The starting design is a 69-residue helical minibinder that lays its second and fourth helices against strands and loops of the ATP synthase epsilon chain from Gammaproteobacteria.

Target sequence: MDKCFRLNIVTTETKIYSGDSRKLIVTGVLGELEILYNHTPFLTSLAIGPIWFEDSSGKLNSFIMLGGILEVQPTVSTILGDSVIRADNLDEAAAIEAKANSERIFSKKGSNIDYAKVKNELAVAVAQLRLIRKLKDKR

Starting binder sequence: SVRELIRAAQEVPLGDGPRIRELLVELIPSVGNPEDRPGLRQVFRRFKNNPDAITRAYVEFLQKRLERQ

This is the structural model for those sequences.
Amino acid sequence: MDKCFRLNIVTTETKIYSGDSRKLIVTGVLGELEILYNHTPFLTSLAIGPIWFEDSSGKLNSFIMLGGILEVQPTVSTILGDSVIRADNLDEAAAIEAKANSERIFSKKGSNIDYAKVKNELAVAVAQLRLIRKLKDKR
Amino acid sequence: SVRELIRAAQEVPLGDGPRIRELLVELIPSVGNPEDRPGLRQVFRRFKNNPDAITRAYVEFLQKRLERQ
Repeated sequence: MDKCFRLNIVTTETKIYSGDSRKLIVTGVLGELEILYNHTPFLTSLAIGPIWFEDSSGKLNSFIMLGGILEVQPTVSTILGDSVIRADNLDEAAAIEAKANSERIFSKKGSNIDYAKVKNELAVAVAQLRLIRKLKDKR
Repeated sequence: SVRELIRAAQEVPLGDGPRIRELLVELIPSVGNPEDRPGLRQVFRRFKNNPDAITRAYVEFLQKRLERQ
């Protein structure tokens, strides 16, 4: 029995999804979270990472969320996000190169390096590789 | 309309967290519009110290994005 809850995924620039969902999987600070119908209320920050949701037709949707918050209520869940990277825009070679570049820059320990920016770029590259590998496994 | 949504949000009772959060979701696209800023700031100011932590989180998220403009 697959009951649906209302799911809103919105960023300050666009509405990603507004409709029914059977399942939502997000990247929390301490690990992956799974949200189903009638989940207990809570609020959490989202780490940079994959988001998966199953729409009411059973179609799976995925993308990378670049930070945000998740509010869960029993019949409605809402994600307010910063930015997304759509699955169609993933490029494994580019993500591997971006990860290597970020790691190299991070190791230099220079005085002019914006370490917070480099750390976020590394997190984005790692999240993209995780999603790419999961999509390959689900073929 | 956006003006009607902002007016409705300005009139939500402070204890009606679910209603204000619903309206804030609808208003997210208006964060980038300069003409809507005064009305949005009034809504954010009204709820920024709200006893409901979830409502405060919504307001803080949107206010920070408004200020990036």

On helix 2, R21 and E26 form salt bridges with target E71 and K15 respectively, and I28 rests against target V10. On helix 4, I54, Y58 and F61 cover target L43, E71, L80 and G81, with Y58 also hydrogen-bonding to the glutamate. R65 touches target T12, and both R65 and R68 pair with target D82.

All structures and changes in binding described here come from computation, not measurement. Each variant is built on and compared with the incumbent, the best design so far. Residues belong to the binder unless marked as the target's.

## Variant 1: R21→A

The swap R21→A in helix 2 lowers predicted affinity. Arginine forms a salt bridge with target E71, whereas the alanine variant cannot be placed reliably on the target. Losing the charge pair is a likely cause.

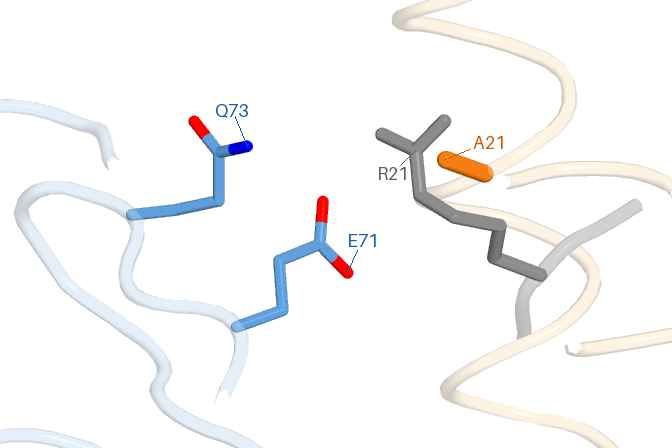
R21→A beside target E71 and Q73, with the old side chain in gray, the new one in orange and target residues in blue. Throughout, dashed lines are the polar contacts of just the one model drawn; the text goes by what most predictions agree on, which may be fewer bonds.

## Variant 2: R21→H

With R21→H, predicted affinity is lower, and no dependable binding arrangement emerges. Histidine is shorter than arginine and mostly uncharged at neutral pH, which suggests that pairing with target E71 takes reach and charge as well as polarity. R21 stays.

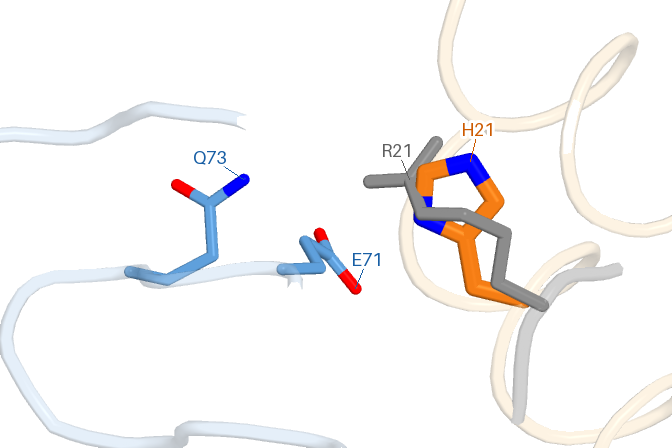
R21→H near target E71 and Q73, with the variant superimposed on the earlier design's pose.

## Variant 3: Y58→F

Y58→F in helix 4 gives lower predicted affinity. Tyrosine lies against target E71 and L80 and hydrogen-bonds to the glutamate. Phenylalanine keeps the ring, yet the binder's placement becomes uncertain, pointing to a role for the missing hydroxyl.

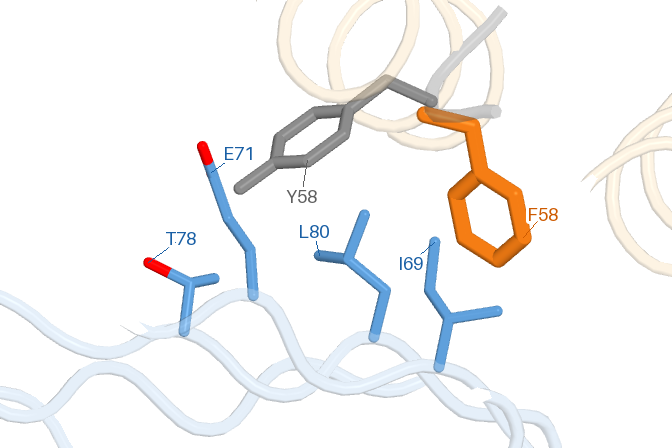
Y58→F with target I69, E71, T78 and L80.

## Variant 4: R65→I

After R65→I in helix 4, predicted affinity is higher. The salt bridge to target D82 goes, but isoleucine sits against both target T12 and D82, and Y58 gains contact with target I69. A compact, branched side chain may fit these loops better than a long, flexible one. This variant becomes the incumbent.

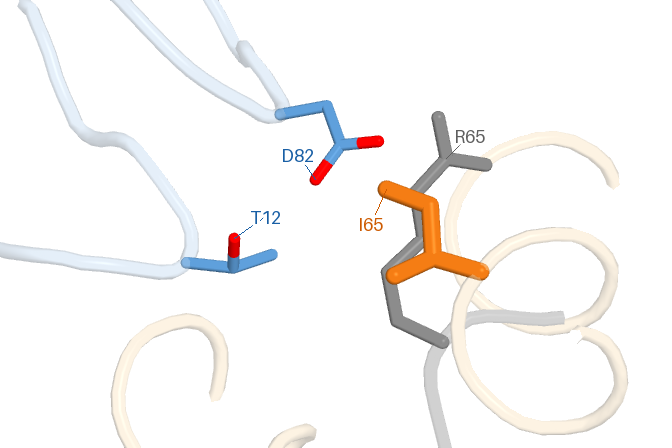
R65→I with target T12 and D82.

## Variant 5: Y58→N

Y58→N makes predicted affinity much lower. The incumbent's tyrosine spans target I69, E71 and L80, while the variant has no trustworthy fit. Asparagine can form hydrogen bonds, but is probably too short to cover this patch or reach the glutamate.

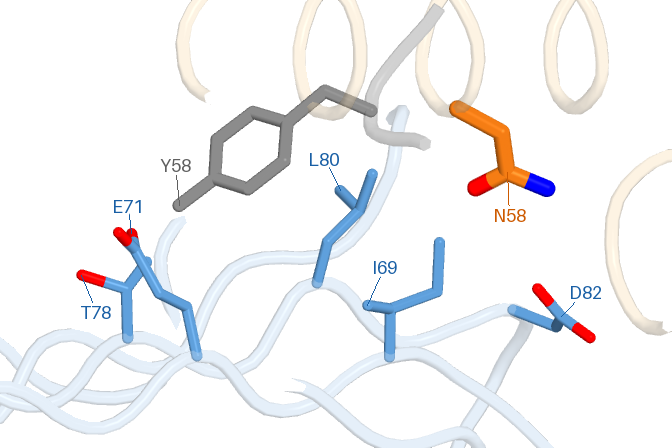
Y58→N with target I69, E71, T78, L80 and D82.

## Variant 6: G32→R and I54→Y

Together, G32→R in the loop after helix 2 and I54→Y in helix 4 raise predicted affinity. Where glycine has no lasting contact, arginine lies along target T12, hydrogen-bonds to it and forms a salt bridge with target D82. Tyrosine keeps isoleucine's partners, target L43 and E71, and R21 now also rests against that glutamate. The new loop contacts are a plausible source of the gain, but neither swap is tested alone. Both are carried forward.

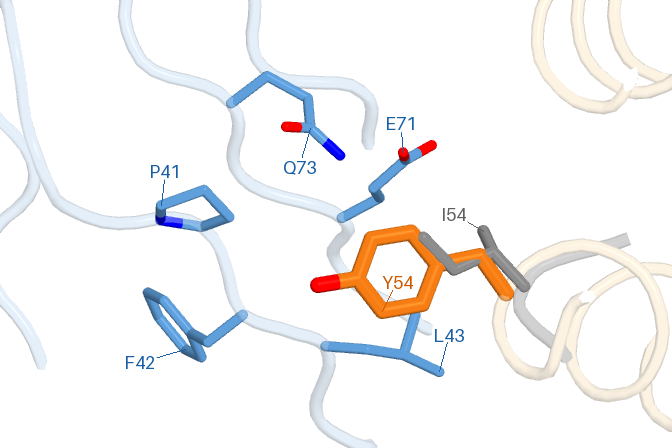
I54→Y with target P41, F42, L43, E71 and Q73.

## Variant 7: Y58→I

For Y58→I, predicted affinity is far lower, and the modelled complex is too uncertain to assign contacts. Isoleucine offers neither the flat ring that covers target I69 and L80 nor the hydroxyl that meets target E71. Hydrophobicity alone appears insufficient here.

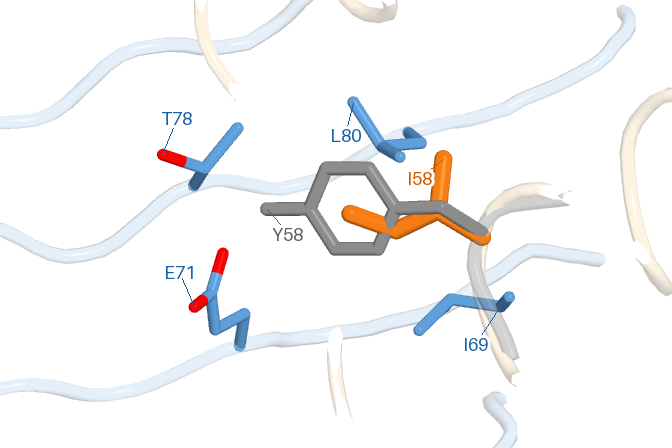
Y58→I with target I69, E71, T78 and L80.

## Variant 8: V31→Y and F61→Y

Combining V31→Y in helix 2 with F61→Y in helix 4 lowers predicted affinity. Y61 keeps the ring contacts with target G68, I69, L80 and G81 and adds a hydrogen bond to the backbone of target D82. Y31, however, loses valine's contact with target T12.

Elsewhere, V25 and L62 gain target L80, while I28 leaves target T11 and L80 and R21 fits less closely against target E71. These losses may outweigh the gains, though the cost cannot be assigned to either swap. Neither is kept.

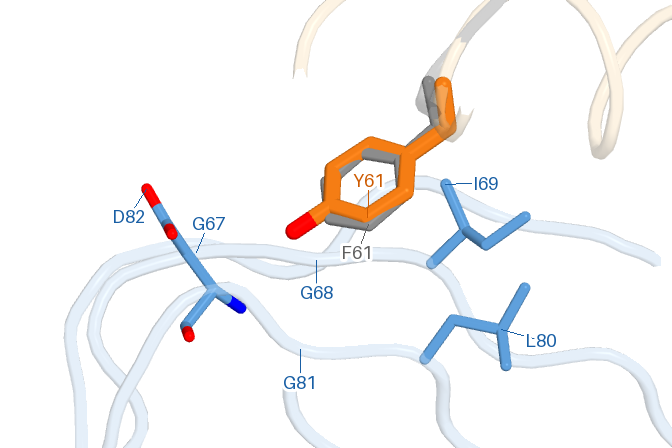
F61→Y with target G67, G68, I69, L80, G81 and D82.

## Variant 9: I65→T

I65→T leaves predicted affinity about the same. Threonine trades isoleucine's packing against target T12 and D82 for a hydrogen bond to the aspartate, while R32 loses its hydrogen bond and salt bridge to those residues. The changes may roughly cancel, and the incumbent keeps I65.

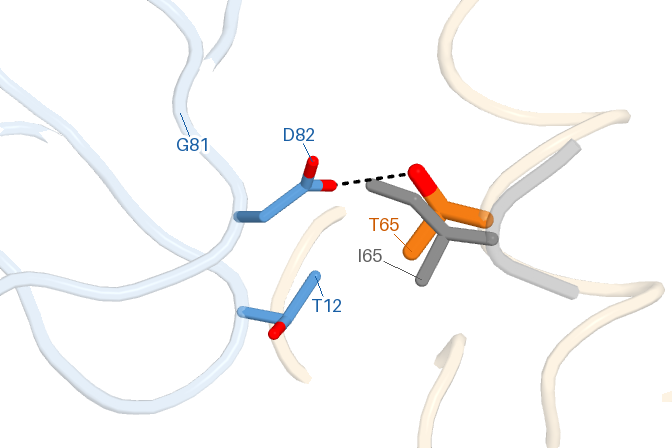
I65→T with target T12, G81 and D82.

## Variant 10: Y54→R

With Y54→R, predicted affinity is essentially unchanged. Arginine gives up target L43 but stays against target E71 and adds a salt bridge to it, as R21 loses its packing there. A charge pair seems to compensate for the lost contacts without improving on them, so Y54 remains.

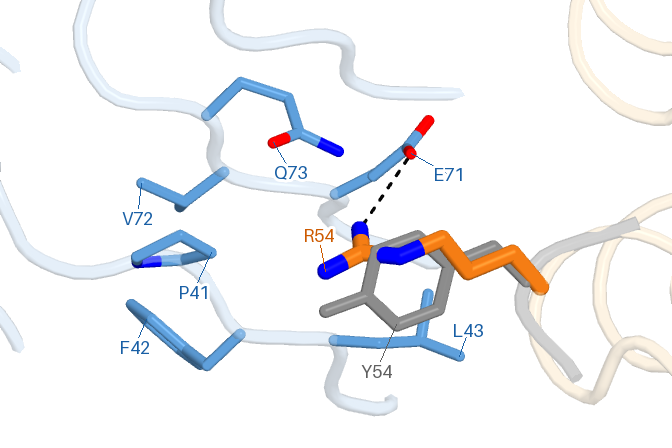
Y54→R with target residues including F42, L43, E71 and Q73.

## Variant 11: Y58→D and I65→L

The helix 4 swaps Y58→D and I65→L yield much lower predicted affinity. The binder sits differently, and neither new residue holds a contact with the target. Aspartate removes the ring and would bring a negative charge toward target E71. That explanation agrees with the other swaps at 58, but leucine may contribute too.

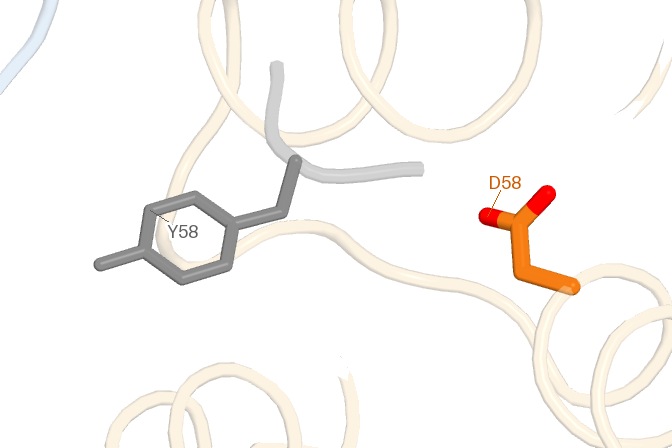
Y58→D with the old binder superimposed on the new pose and no target residue near enough to draw.

## Variant 12: R32→L

R32→L in the loop lowers predicted affinity sharply and leaves the binding geometry unresolved. Leucine can supply neither the hydrogen bond to target T12 nor the salt bridge to target D82. Arginine's polar tip therefore seems important, although variant 9 tolerates losing both bonds when T65 engages the aspartate instead.

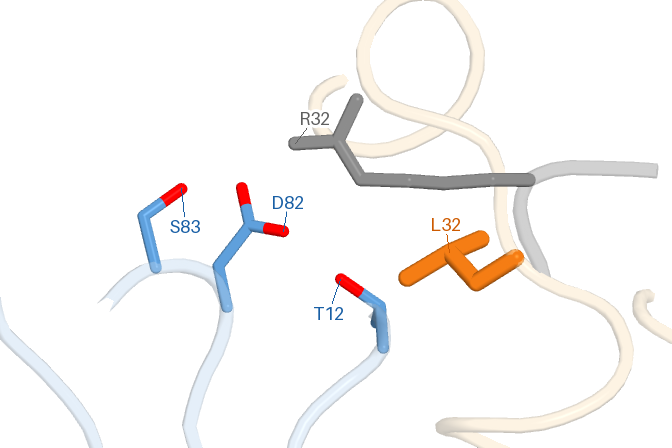
R32→L near target T12, D82 and S83, with the variant superimposed on the earlier design's pose.

## Variant 13: I28→A

Following I28→A in helix 2, predicted affinity is much higher. Isoleucine touches target V10, T11, T12 and L80, and alanine retains only the valine. However, P29 now meets target V10 and T14, and R32 reaches target E13, while F61 loses target I69. Removing bulk probably lets the end of helix 2 settle against the target, so a residue with many contacts can still be an obstacle. This variant becomes the incumbent.

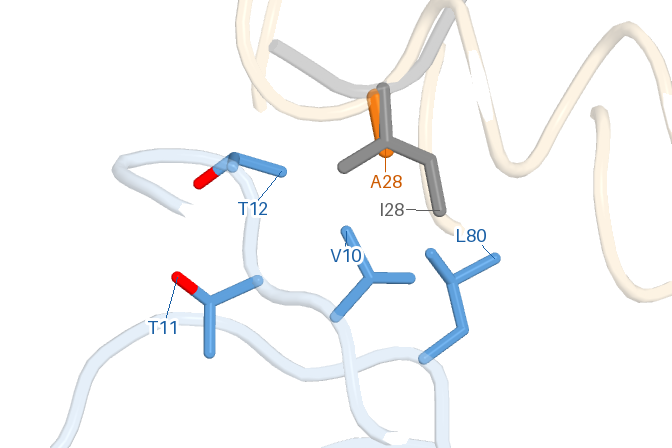
I28→A with target V10, T11, T12 and L80.

## Variant 14: P29→Q

P29→Q in helix 2 gives far lower predicted affinity. In place of proline's fit against target V10 and T14, glutamine touches target T12 and hydrogen-bonds to the backbone of target T11 and T14. Y54 gains target Q73, but A28 leaves target V10, V31 leaves target T12, and R32 loses its hydrogen bond. The new bonds apparently cannot make up for unseating the neighboring residues.

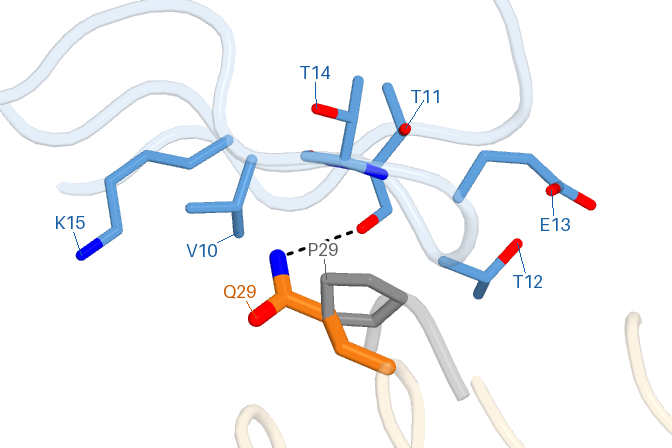
P29→Q with the target stretch from V10 to K15.

## Variant 15: V25→F and L62→N

When V25→F in helix 2 accompanies L62→N in helix 4, predicted affinity is much lower. Phenylalanine extends beyond target V10 to target N8, T78 and L80, while asparagine loses leucine's contact with target L80. The binder shifts: F61 reaches target V10 and T11 and R32 bonds to the backbone of target T12, but A28 and P29 lose their contacts. Added bulk at 25, polarity at 62, or both could be responsible.

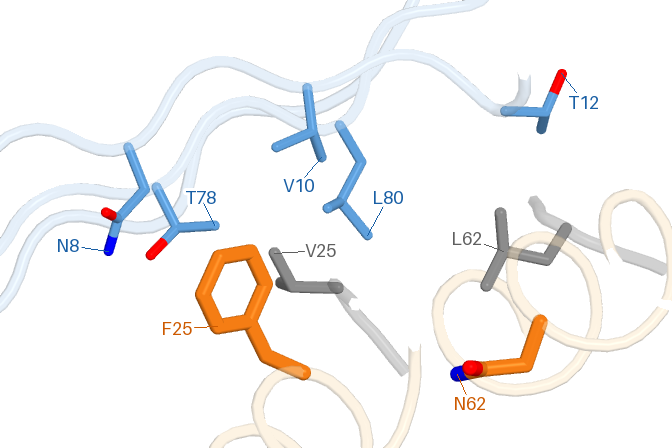
V25→F and L62→N with target N8, V10, T12, T78 and L80.

## Variant 16: V31→K

V31→K at the end of helix 2 lowers predicted affinity greatly. Valine leans on target T12, whereas lysine finds no stable partner. A28 also parts from target V10, and R32 from target T12, suggesting that the compact valine helps seat this whole segment.

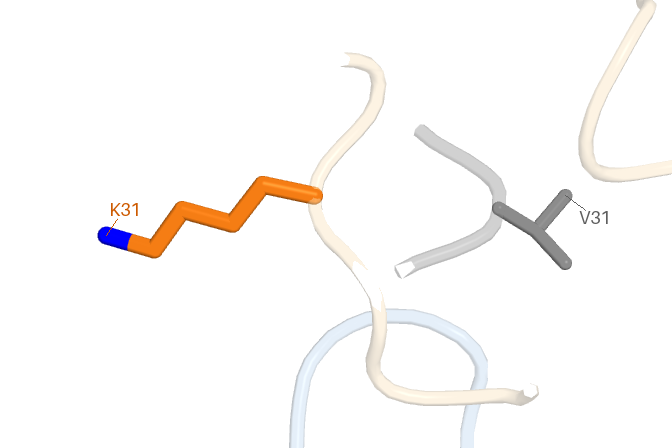
V31→K with the old binder superimposed on the new pose and no target residue near enough to draw.

## Variant 17: E26→D and D36→Y

With E26→D in helix 2 and D36→Y in helix 3, predicted affinity holds roughly steady. Glutamate only grazes target K15 in the incumbent, while aspartate forms a salt bridge with it. Position 36 makes no persistent contact in either form. The contacts do not explain why the bridge brings no gain, and neither swap is kept.

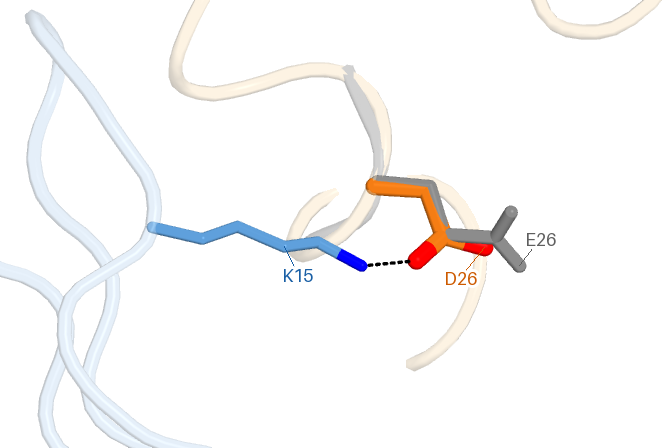
E26→D with target K15.

## Variant 18: D36→Y and Y54→R

Pairing D36→Y with Y54→R makes no appreciable difference to predicted affinity. Y36 again stays out of the interface. As in variant 10, R54 exchanges contact with target L43 for a salt bridge to target E71, and R21 loses its packing against that glutamate. The trade again appears even, and the incumbent stands.

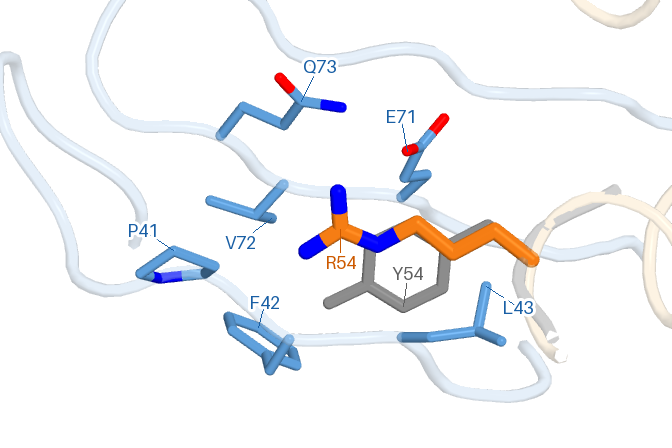
Y54→R with target residues including P41, L43, E71 and Q73.

## Variant 19: F61→P

F61→P in helix 4 results in much lower predicted affinity. Phenylalanine covers target G68, L80, G81 and D82, where the glycines leave room for a broad ring. Proline maintains none of these contacts and may also distort the helix.

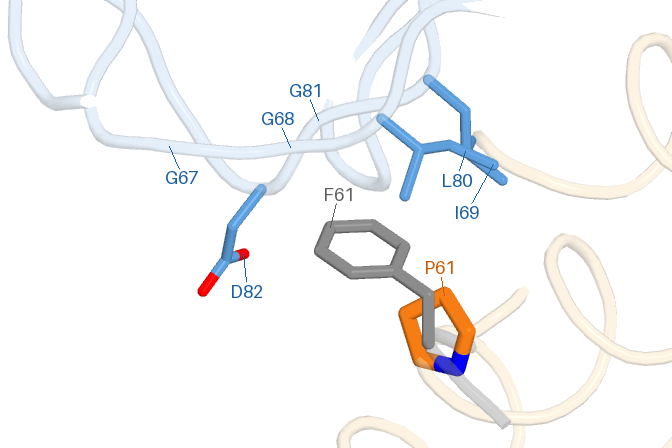
F61→P with target G67, G68, I69, L80, G81 and D82.

## The final design and the target's preferences

The best design overall is variant 13, which carries I28→A, G32→R, I54→Y and R65→I. Its predicted affinity is much higher than the starting design's, and its interface is modelled with confidence.

Final binder sequence: SVRELIRAAQEVPLGDGPRIRELLVELAPSVRNPEDRPGLRQVFRRFKNNPDAYTRAYVEFLQKILERQ

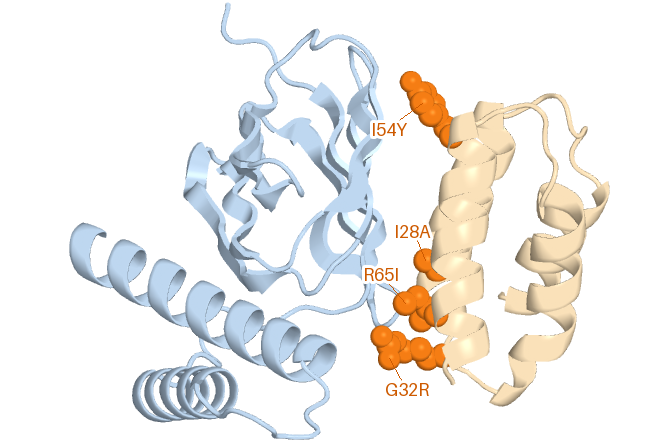
The whole final complex, with the target in pale blue, the binder in pale orange and side chains that differ from the start as orange spheres.

The predictions favor an aromatic center on helix 4. Tyrosine at 58 covers target I69 and L80 while hydrogen-bonding to target E71, and phenylalanine at 61 lies over target G68 and G81, with L62 alongside on target L80. Around this center they favor long, positive side chains: R21 for target E71, and R32 for target T12 and D82. R68 also pairs with that aspartate, though it is never varied.

Along helix 2, the predictions favor compact nonpolar residues facing target V10, T12 and T14: alanine at 28, proline at 29, valine at 31 and, less certainly, valine at 25. There is more freedom at 54, where tyrosine and arginine fare alike, and at 65, where isoleucine and threonine do. The swaps tried at 26 and 36 make little difference.

The predictions argue against replacing Y58, shortening R21, or placing leucine at 32 or proline at 61. They also disfavor larger side chains at 28, 29 and 31, where even added contacts or hydrogen bonds can come at the expense of the neighboring residues' fit.